# Shaping a nanobody against an Opitutaceae thioesterase

A cysteine lies among valines on the strands of this site, beside a loop rich in proline and arginine. The target is a thioesterase from unclassified Opitutaceae, possibly one domain of it, and the binder is a 119-residue nanobody.

Target: MDVNRHANNIVYLRWVQDAAISHWRAAVDRATADAIAWVVARHEIDYKKPAFAGDVLVVRTWVEAMSAVTSERHCAIFRESDGQLLAQVRTVWCAVNPATGRPRRLPAGLDGTFVKVTSG

Starting nanobody: EVQLVESGGGVVQPGGSLRLSCAASGSLPNIEVSAWYRQAPGKQRELVALIVRYDNTYSADSVKGRFTISRVNAKDTVYLQMNSLRPEDTALYYCYMLEDDGDDDYDYWGQGTLVTVSS

The predicted pose of the binder on its target:
Amino acid sequence: MDVNRHANNIVYLRWVQDAAISHWRAAVDRATADAIAWVVARHEIDYKKPAFAGDVLVVRTWVEAMSAVTSERHCAIFRESDGQLLAQVRTVWCAVNPATGRPRRLPAGLDGTFVKVTSG
Amino acid sequence: EVQLVESGGGVVQPGGSLRLSCAASGSLPNIEVSAWYRQAPGKQRELVALIVRYDNTYSADSVKGRFTISRVNAKDTVYLQMNSLRPEDTALYYCYMLEDDGDDDYDYWGQGTLVTVSS
């Protein structure tokens, strides 16, 4: 926002990234979280309606698809007061080794821990 | 054994451009990630750019806006377009490809092509 007055494109991407990281760290153990870094290969954002200062927002995030080294994550951002969809985001993440930057195969069984998350 | 062959390296003045190419010597039908890395003398190899399949790209902050990775659908060829080159871009540039056939993954490295940026 203009610091704290209304949402803008940069603020939405920050919320999306924060929500994705939080979901990831909650979904895997610490050893896995420390072994994998994520780089963004693509953001697509579709702005439906503006958000304004004082709005309380709900960020719903989920993983739609995974390959051996990539994750397609979706986010939907709603205004709590009226349930309006404000933005939709699609992000392609690539898993890399944090020390080398090489793409890294995700551990087996992770598809069972990445589920669509609905906040309510 | 499939080999990656880089080309397009050379000597260029600051502000100049180069286009690096990397081709596989055989068929790699299941390429998931292609990338370029670089290693300057005395430094660790670092990721420069990557492309997931054909259209999802990442570039390191040090080259963002100057370097563009791309891949040609009809061939297993990946490119790095390097614009506005600076002396700090001087390095050996390596092509990388990761193949994922659903059960196993294999990675491939090229031998490197030297880029020198000097006045």
């Amino acid at each position: 926002m203009d610091v704290n007055r209304h949402a803008n494109n940069i603020v939405y991407l920050r919320w999306v990234q924060d929500a994705a990281i939080s979901h990831w760290r909650a979904a895997v153990d610490r050893a896995t979280a420390d072994a994998i870094a994520w780089v963004v290969a693509r953001h697509e954002i579709d702005y439906k309606k503006p958000a304004f200062a004082g709005d309380v927002l709900v960020v719903r995030t989920w993983v739609e698809a995974m390959s051996a080294v990539t994750s397609e994550r979706h986010c939907a951002i709603f205004r709590e007061s009226d349930g309006q969809l404000l933005a939709q985001v699609r992000t392609v993440w690539c898993a890399v080794n944090p020390a080398t930057g090489r793409p890294r195969r995700l551990p087996a069984g992770l598809d069972g821990t990445f589920v669509k998350v609905t906040s309510g | 054994e499939v080999q990656l062959v880089e080309s397009g390296g050379g000597v260029v003045q600051p502000g100049g451009s180069l286009r690096l190419s990397c081709a596989a010597s055989g068929s790699l039908p299941n390429i998931e990630v292609s990338a370029w890395y670089r290693q300057a003398p005395g430094k660790q190899r670092e990721l420069v750019a990557l492309i997931v399949r054909y259209d999802n790209t990442y570039s390191a902050d040090s080259v963002k806006g100057r370097f563009t990775i791309s891949r040609v659908n009809a061939k297993d060829t990946v490119y790095l377009q390097m614009n506005s080159l600076r002396p700090e871009d001087t390095a050996l540039y390596y092509c990388y490809m990761l193949e994922d056939d659903g059960d196993d993954d294999y990675d491939y490295w090229g031998q490197g092509t030297l880029v020198t940026v000097s006045s």

Every structure and outcome described here is computed rather than measured. Numbering runs sequentially along each chain and follows no antibody scheme. Each design is compared with the baseline, the best design up to that point.

## Contacts from the three CDRs

D107Y, in CDR3, is computed to be unfavorable. The binder's Asp107 forms a salt bridge with target Arg102, whereas the tyrosine variant has no reliable pose. Removing the negative charge opposite this arginine is a likely cause.

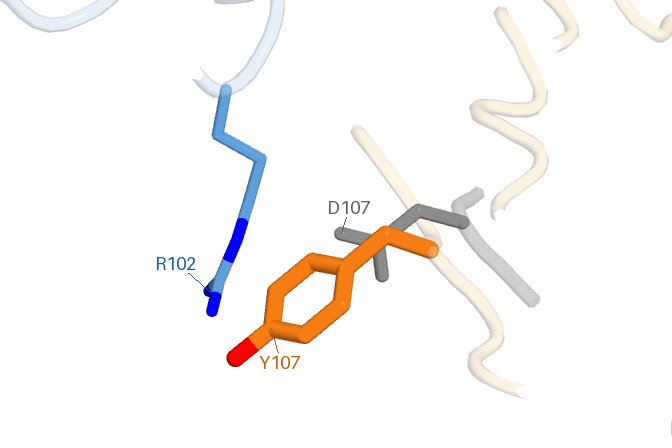
D107Y is shown near target Arg102, with the old side chain in gray, the new one in orange and target residues in blue. Here and below, any dashes link polar atoms that lie close in one sampled model; some don't hold up in repeat predictions, and the text doesn't count them.

With N56P in CDR2, the modelled interface deteriorates. The binder's Asn56 rests against target Ala41, Arg42 and Val92, and with proline the complex cannot be placed confidently. Proline restricts the backbone, which may disturb the neighboring Thr57's backbone hydrogen bond to target Ala41.

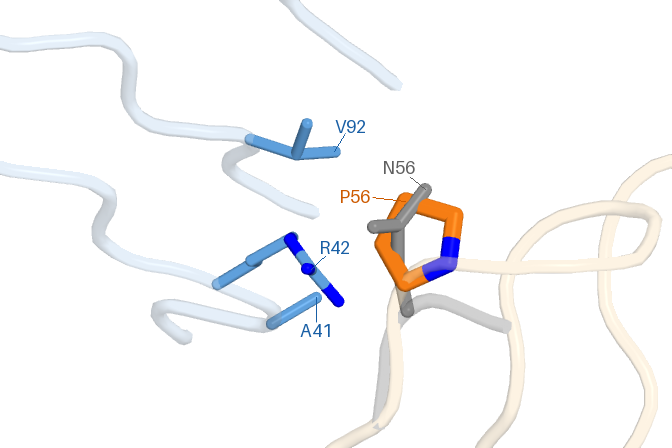
N56P is shown with target Ala41, Arg42 and Val92.

The CDR1 substitution V33T is also computed to be unfavorable. The binder's Val33 packs against target Pro103, but the threonine model is too uncertain to read. The two side chains have similar shapes, so the hydroxyl may be unwelcome in these nonpolar surroundings.

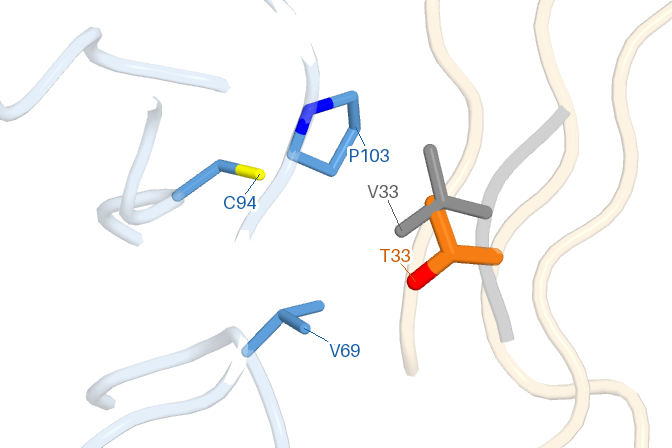
V33T is shown with target Val69, Cys94 and Pro103.

Y58K, in CDR2, makes the modelled interface deteriorate. The binder's Tyr58 lies against target Val39 and Val40, while lysine yields no dependable pose. A positive charge is plausibly a poor partner for these valines.

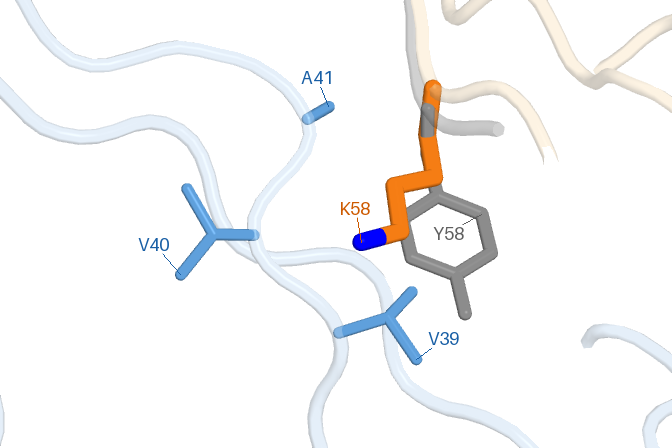
Y58K is shown with target Val39, Val40 and Ala41.

The CDR3 pair D101L/D104G leaves the modelled interface about level, and the baseline stays. Binder position 101 has no stable contact either way, and 104 only grazes target Arg105, suggesting that neither aspartate contributes much. Elsewhere, the binder's Glu32 gains a hydrogen bond to target Thr70 while its Val33 leaves target Pro103.

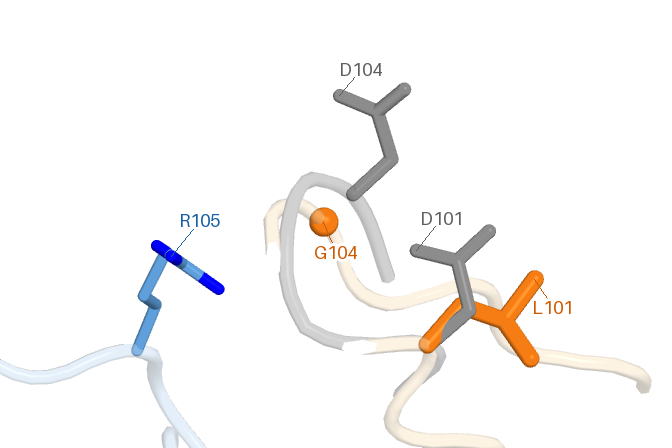
D101L/D104G is shown with target Arg105.

## CDR2 and the target's strands

L50V is computed to be unfavorable. The binder's Leu50 reaches target Cys94, and shortening it leaves the pose unresolved. Valine is still hydrophobic but probably lacks the reach.

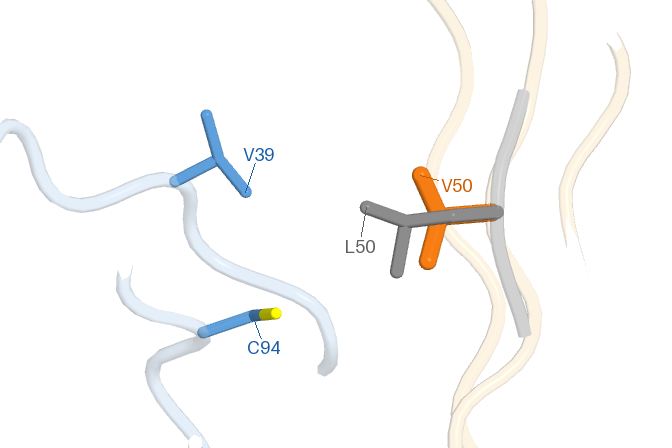
L50V, laid onto the earlier design's pose, is shown with target Val39 and Cys94.

With T57W, the modelled interface improves, and this design becomes the baseline. Tryptophan keeps the threonine's backbone-to-backbone hydrogen bond with target Ala41, a bond that needs no particular side chain. It makes no new contact, and the binder's Asp105 stops packing against target Arg105, so the contacts do not explain the gain.

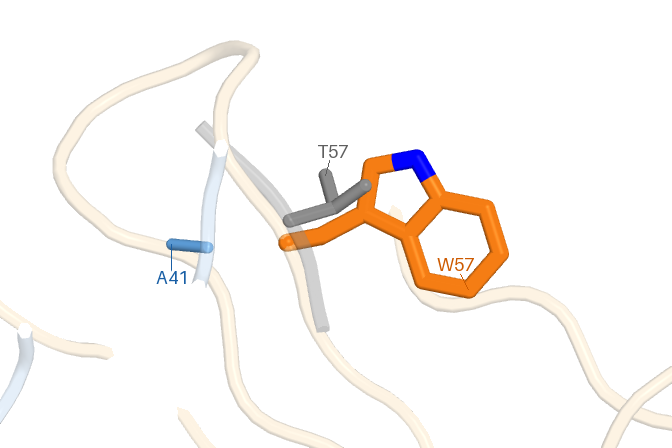
T57W is shown with target Ala41.

V52T causes the modelled interface to deteriorate sharply. The binder's Val52 packs against target Thr70, close to Ala41 and Val92, and threonine gives no trustworthy pose. Exchanging a methyl for a hydroxyl may bury a polar group without a hydrogen-bond partner.

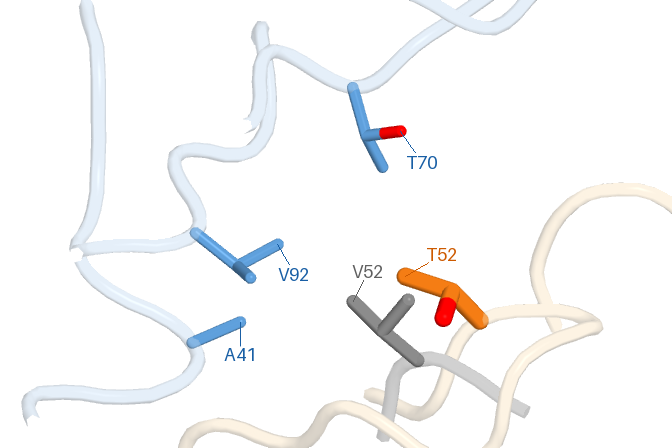
V52T is shown with target Ala41, Thr70 and Val92.

## Around the target's loops

D105T/D107E, in CDR3, is computed to be favorable and joins T57W in the baseline. At binder position 105, a salt bridge with target Arg105 gives way to a hydrogen bond. The binder's Glu107 retains the salt bridge with target Arg102, perhaps reaching it more comfortably with its longer side chain. Neither substitution is tested alone, so the credit belongs to the pair.

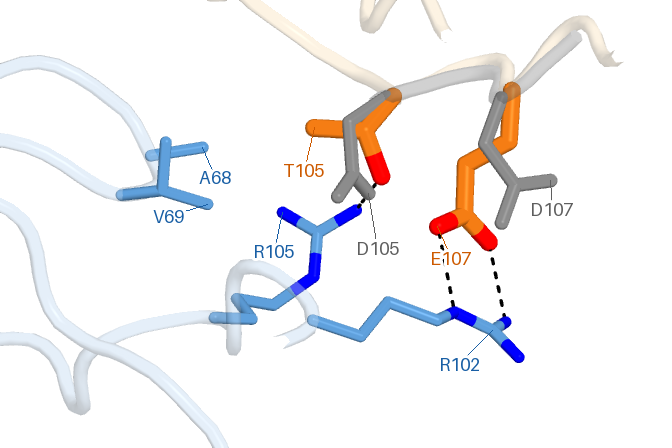
D105T/D107E is shown with target Ala68, Val69, Arg102 and Arg105.

Another CDR3 pair, L98S/D104L, is computed to be strongly unfavorable. The binder's Leu98 packs against target Val69, whereas serine holds no lasting contact, and position 104 still only brushes target Arg105. The binder's Asp100 trades its hydrogen bond to the target's Ala68 backbone for a salt bridge with Arg105, and its Glu32 settles against target Val69. Lost hydrophobic packing at 98 is the likelier cause, though it is not isolated.

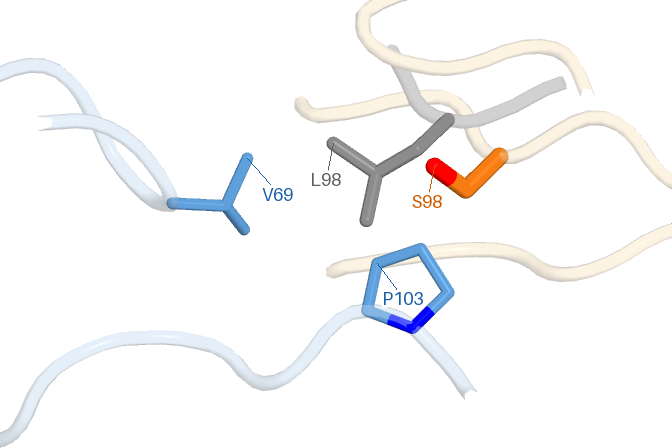
L98S is shown with target Val69 and Pro103.

The modelled interface deteriorates markedly with E32T/Y96T, which spans CDR1 and CDR3. In the baseline, the binder's Glu32 packs against and hydrogen-bonds to target Ser67 and Thr70, while its Tyr96 lies against target Arg102 and Pro103. The variant has no credible pose. Losing either the carboxylate or the aromatic ring could be responsible.

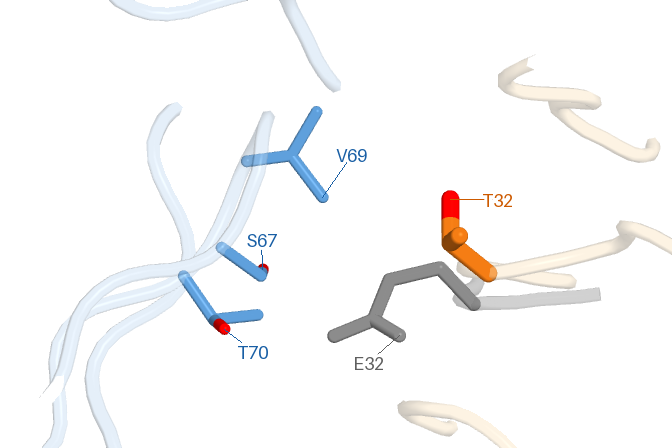
E32T is shown with target Ser67, Val69 and Thr70.

Y58S/D100L, in CDR2 and CDR3, is computed to be roughly neutral and is not kept. The binder's Ser58 gives up the tyrosine's packing on target Val39, but hydrogen-bonds to the backbones of target Val40 and Ala41 and packs against Ala41. Its Leu100 loses the aspartate's bond to target Ala68 and merely skims that loop.

Other contacts shift too: the binder's Glu32 exchanges its hydrogen bonds for packing on target Val69, its Leu50 replaces Asn56 against target Ala41, and its Gly102 backbone bonds to target Arg105. Gains and losses may cancel, and a ring at 58 appears dispensable in this combination.

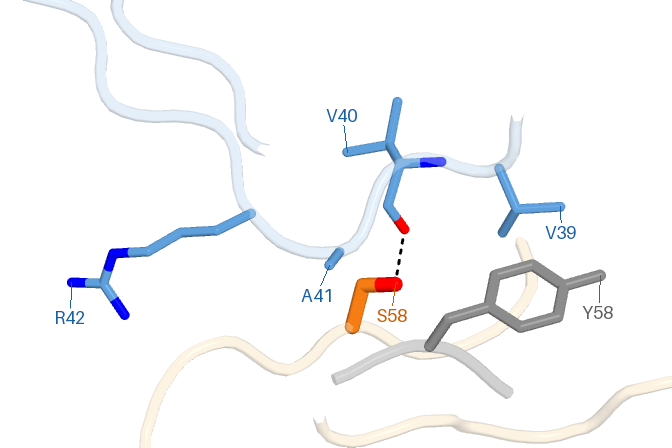
Y58S is shown with target Val39, Val40, Ala41 and Arg42.

## Between the target's Ser67 and Pro103

V33M, in CDR1, is computed to be unfavorable. Methionine packs against target Pro103 as valine does, and the binder's Leu98 joins it there. However, the binder loses the hydrogen bonds from Glu32 to target Thr70 and from Asp100 to the target's Ala68 backbone. The longer side chain may nudge its neighbors out of place.

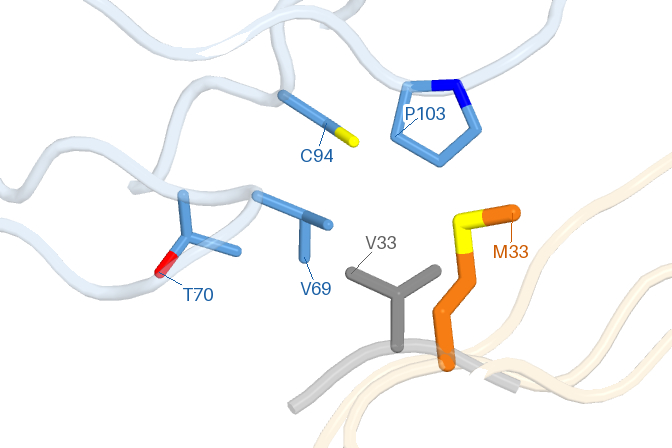
V33M is shown with target Val69, Thr70, Cys94 and Pro103.

Under Y96W in CDR3, the modelled interface deteriorates severely. The binder's Tyr96 fits against target Arg102 and Pro103, but tryptophan leaves the binding arrangement uncertain. Aromatic character alone seems insufficient, and the larger ring system may not fit.

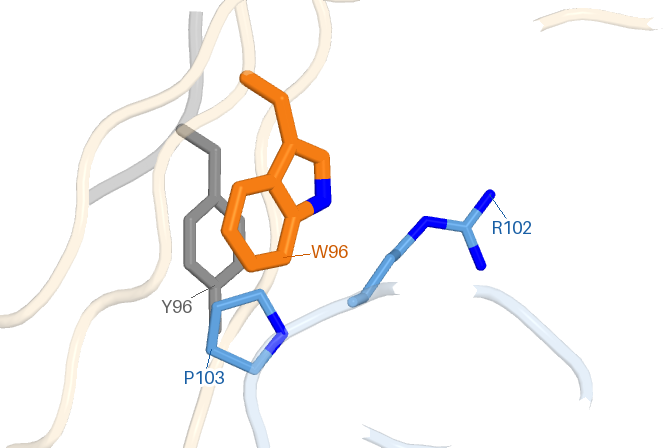
Y96W is shown with target Arg102 and Pro103.

E32D, in CDR1, improves the modelled interface and is carried into the baseline. Aspartate keeps the hydrogen bond to target Ser67 but gives up the glutamate's bond to target Thr70 and its packing on both residues. The binder's Val33 also eases away from target Pro103. These losses do not explain the gain, although a shorter, less flexible carboxylate might be easier to hold in place.

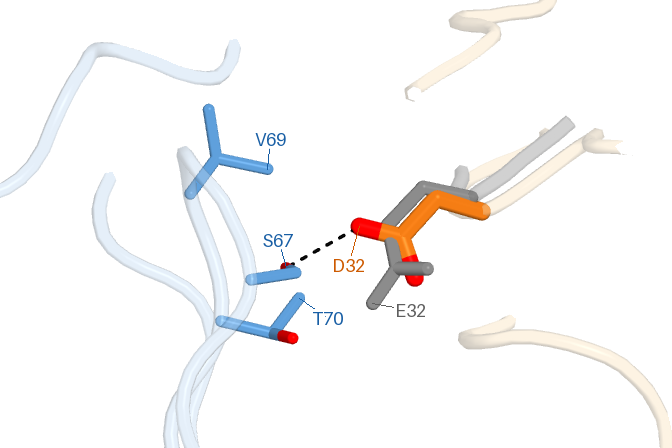
E32D is shown with target Ser67, Val69 and Thr70.

V33F/L50V, in CDR1 and CDR2, is computed to be highly unfavorable. Where the binder's Val33 makes only glancing contact, phenylalanine packs against target Val69, Val96 and Pro103. The binder's Val50 loses the leucine's contact with target Cys94, and its Val52 shifts there from target Val92. Its Leu98 moves from target Val69 to Pro103, its Asp100 packs against target Ala68, and its Asp55 backbone loses a hydrogen bond to target Arg42. The ring may crowd the interface, but L50V is unfavorable alone in an earlier baseline, so phenylalanine's share is unclear.

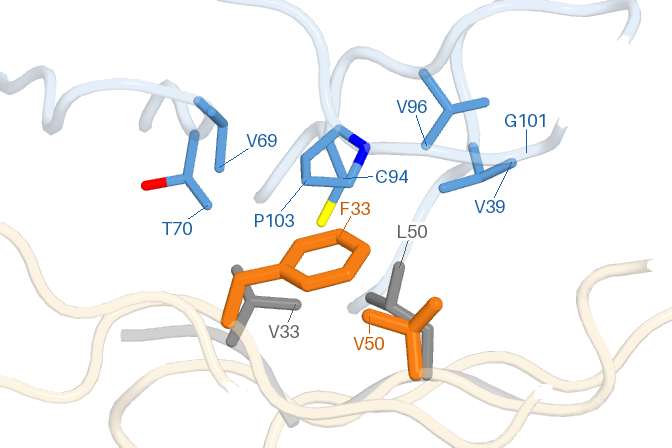
V33F/L50V is shown with target Val39, Val69, Cys94, Val96 and Pro103.

## The interface as a whole

The best design carries E32D/T57W/D105T/D107E. Its modelled interface improves greatly on the starting one, though the prediction is only moderately confident.

Final nanobody: EVQLVESGGGVVQPGGSLRLSCAASGSLPNIDVSAWYRQAPGKQRELVALIVRYDNWYSADSVKGRFTISRVNAKDTVYLQMNSLRPEDTALYYCYMLEDDGDDTYEYWGQGTLVTVSS

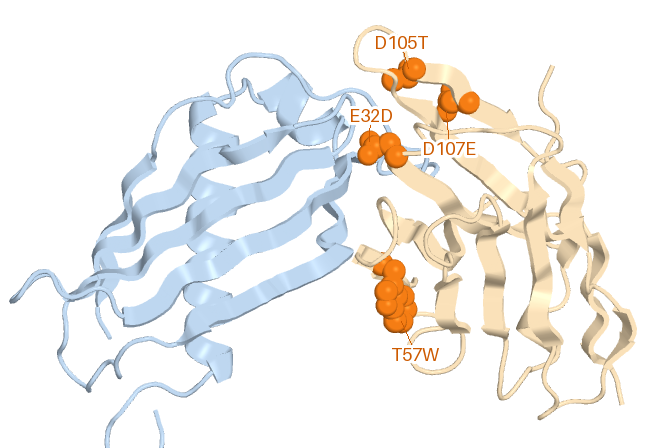
The whole final complex is shown with the target in pale blue, the binder in pale orange and the side chains that differ from the start as orange spheres.

Against the target's strands, the predictions favor a nonpolar CDR2 surface: Leu50 reaching target Cys94, and Val52 against target Ala41, Thr70 and Val92. Beside them, Asn56 packs on the strands, Trp57 bonds through its backbone to target Ala41, and Tyr58 covers target Val39.

Along the target's loops, they favor the binder's Tyr96 against Pro103, its Leu98 against Val69 and a compact valine at 33. The polar anchors are a short acid at 32 for target Ser67 and an acid at 107 for target Arg102, best as glutamate accompanied by the binder's Thr105. The binder's Asp100 and framework Tyr37 bond to the target backbone at Ala68 and Gly101, although Tyr37 is never varied.

The predictions argue against threonine at binder positions 33 and 52, a shorter side chain at 50, proline at 56, lysine at 58, added bulk at 33 or 96, and tyrosine in place of the acid at 107. Overall, they favor side chains of well-matched size and polarity over simply adding contacts.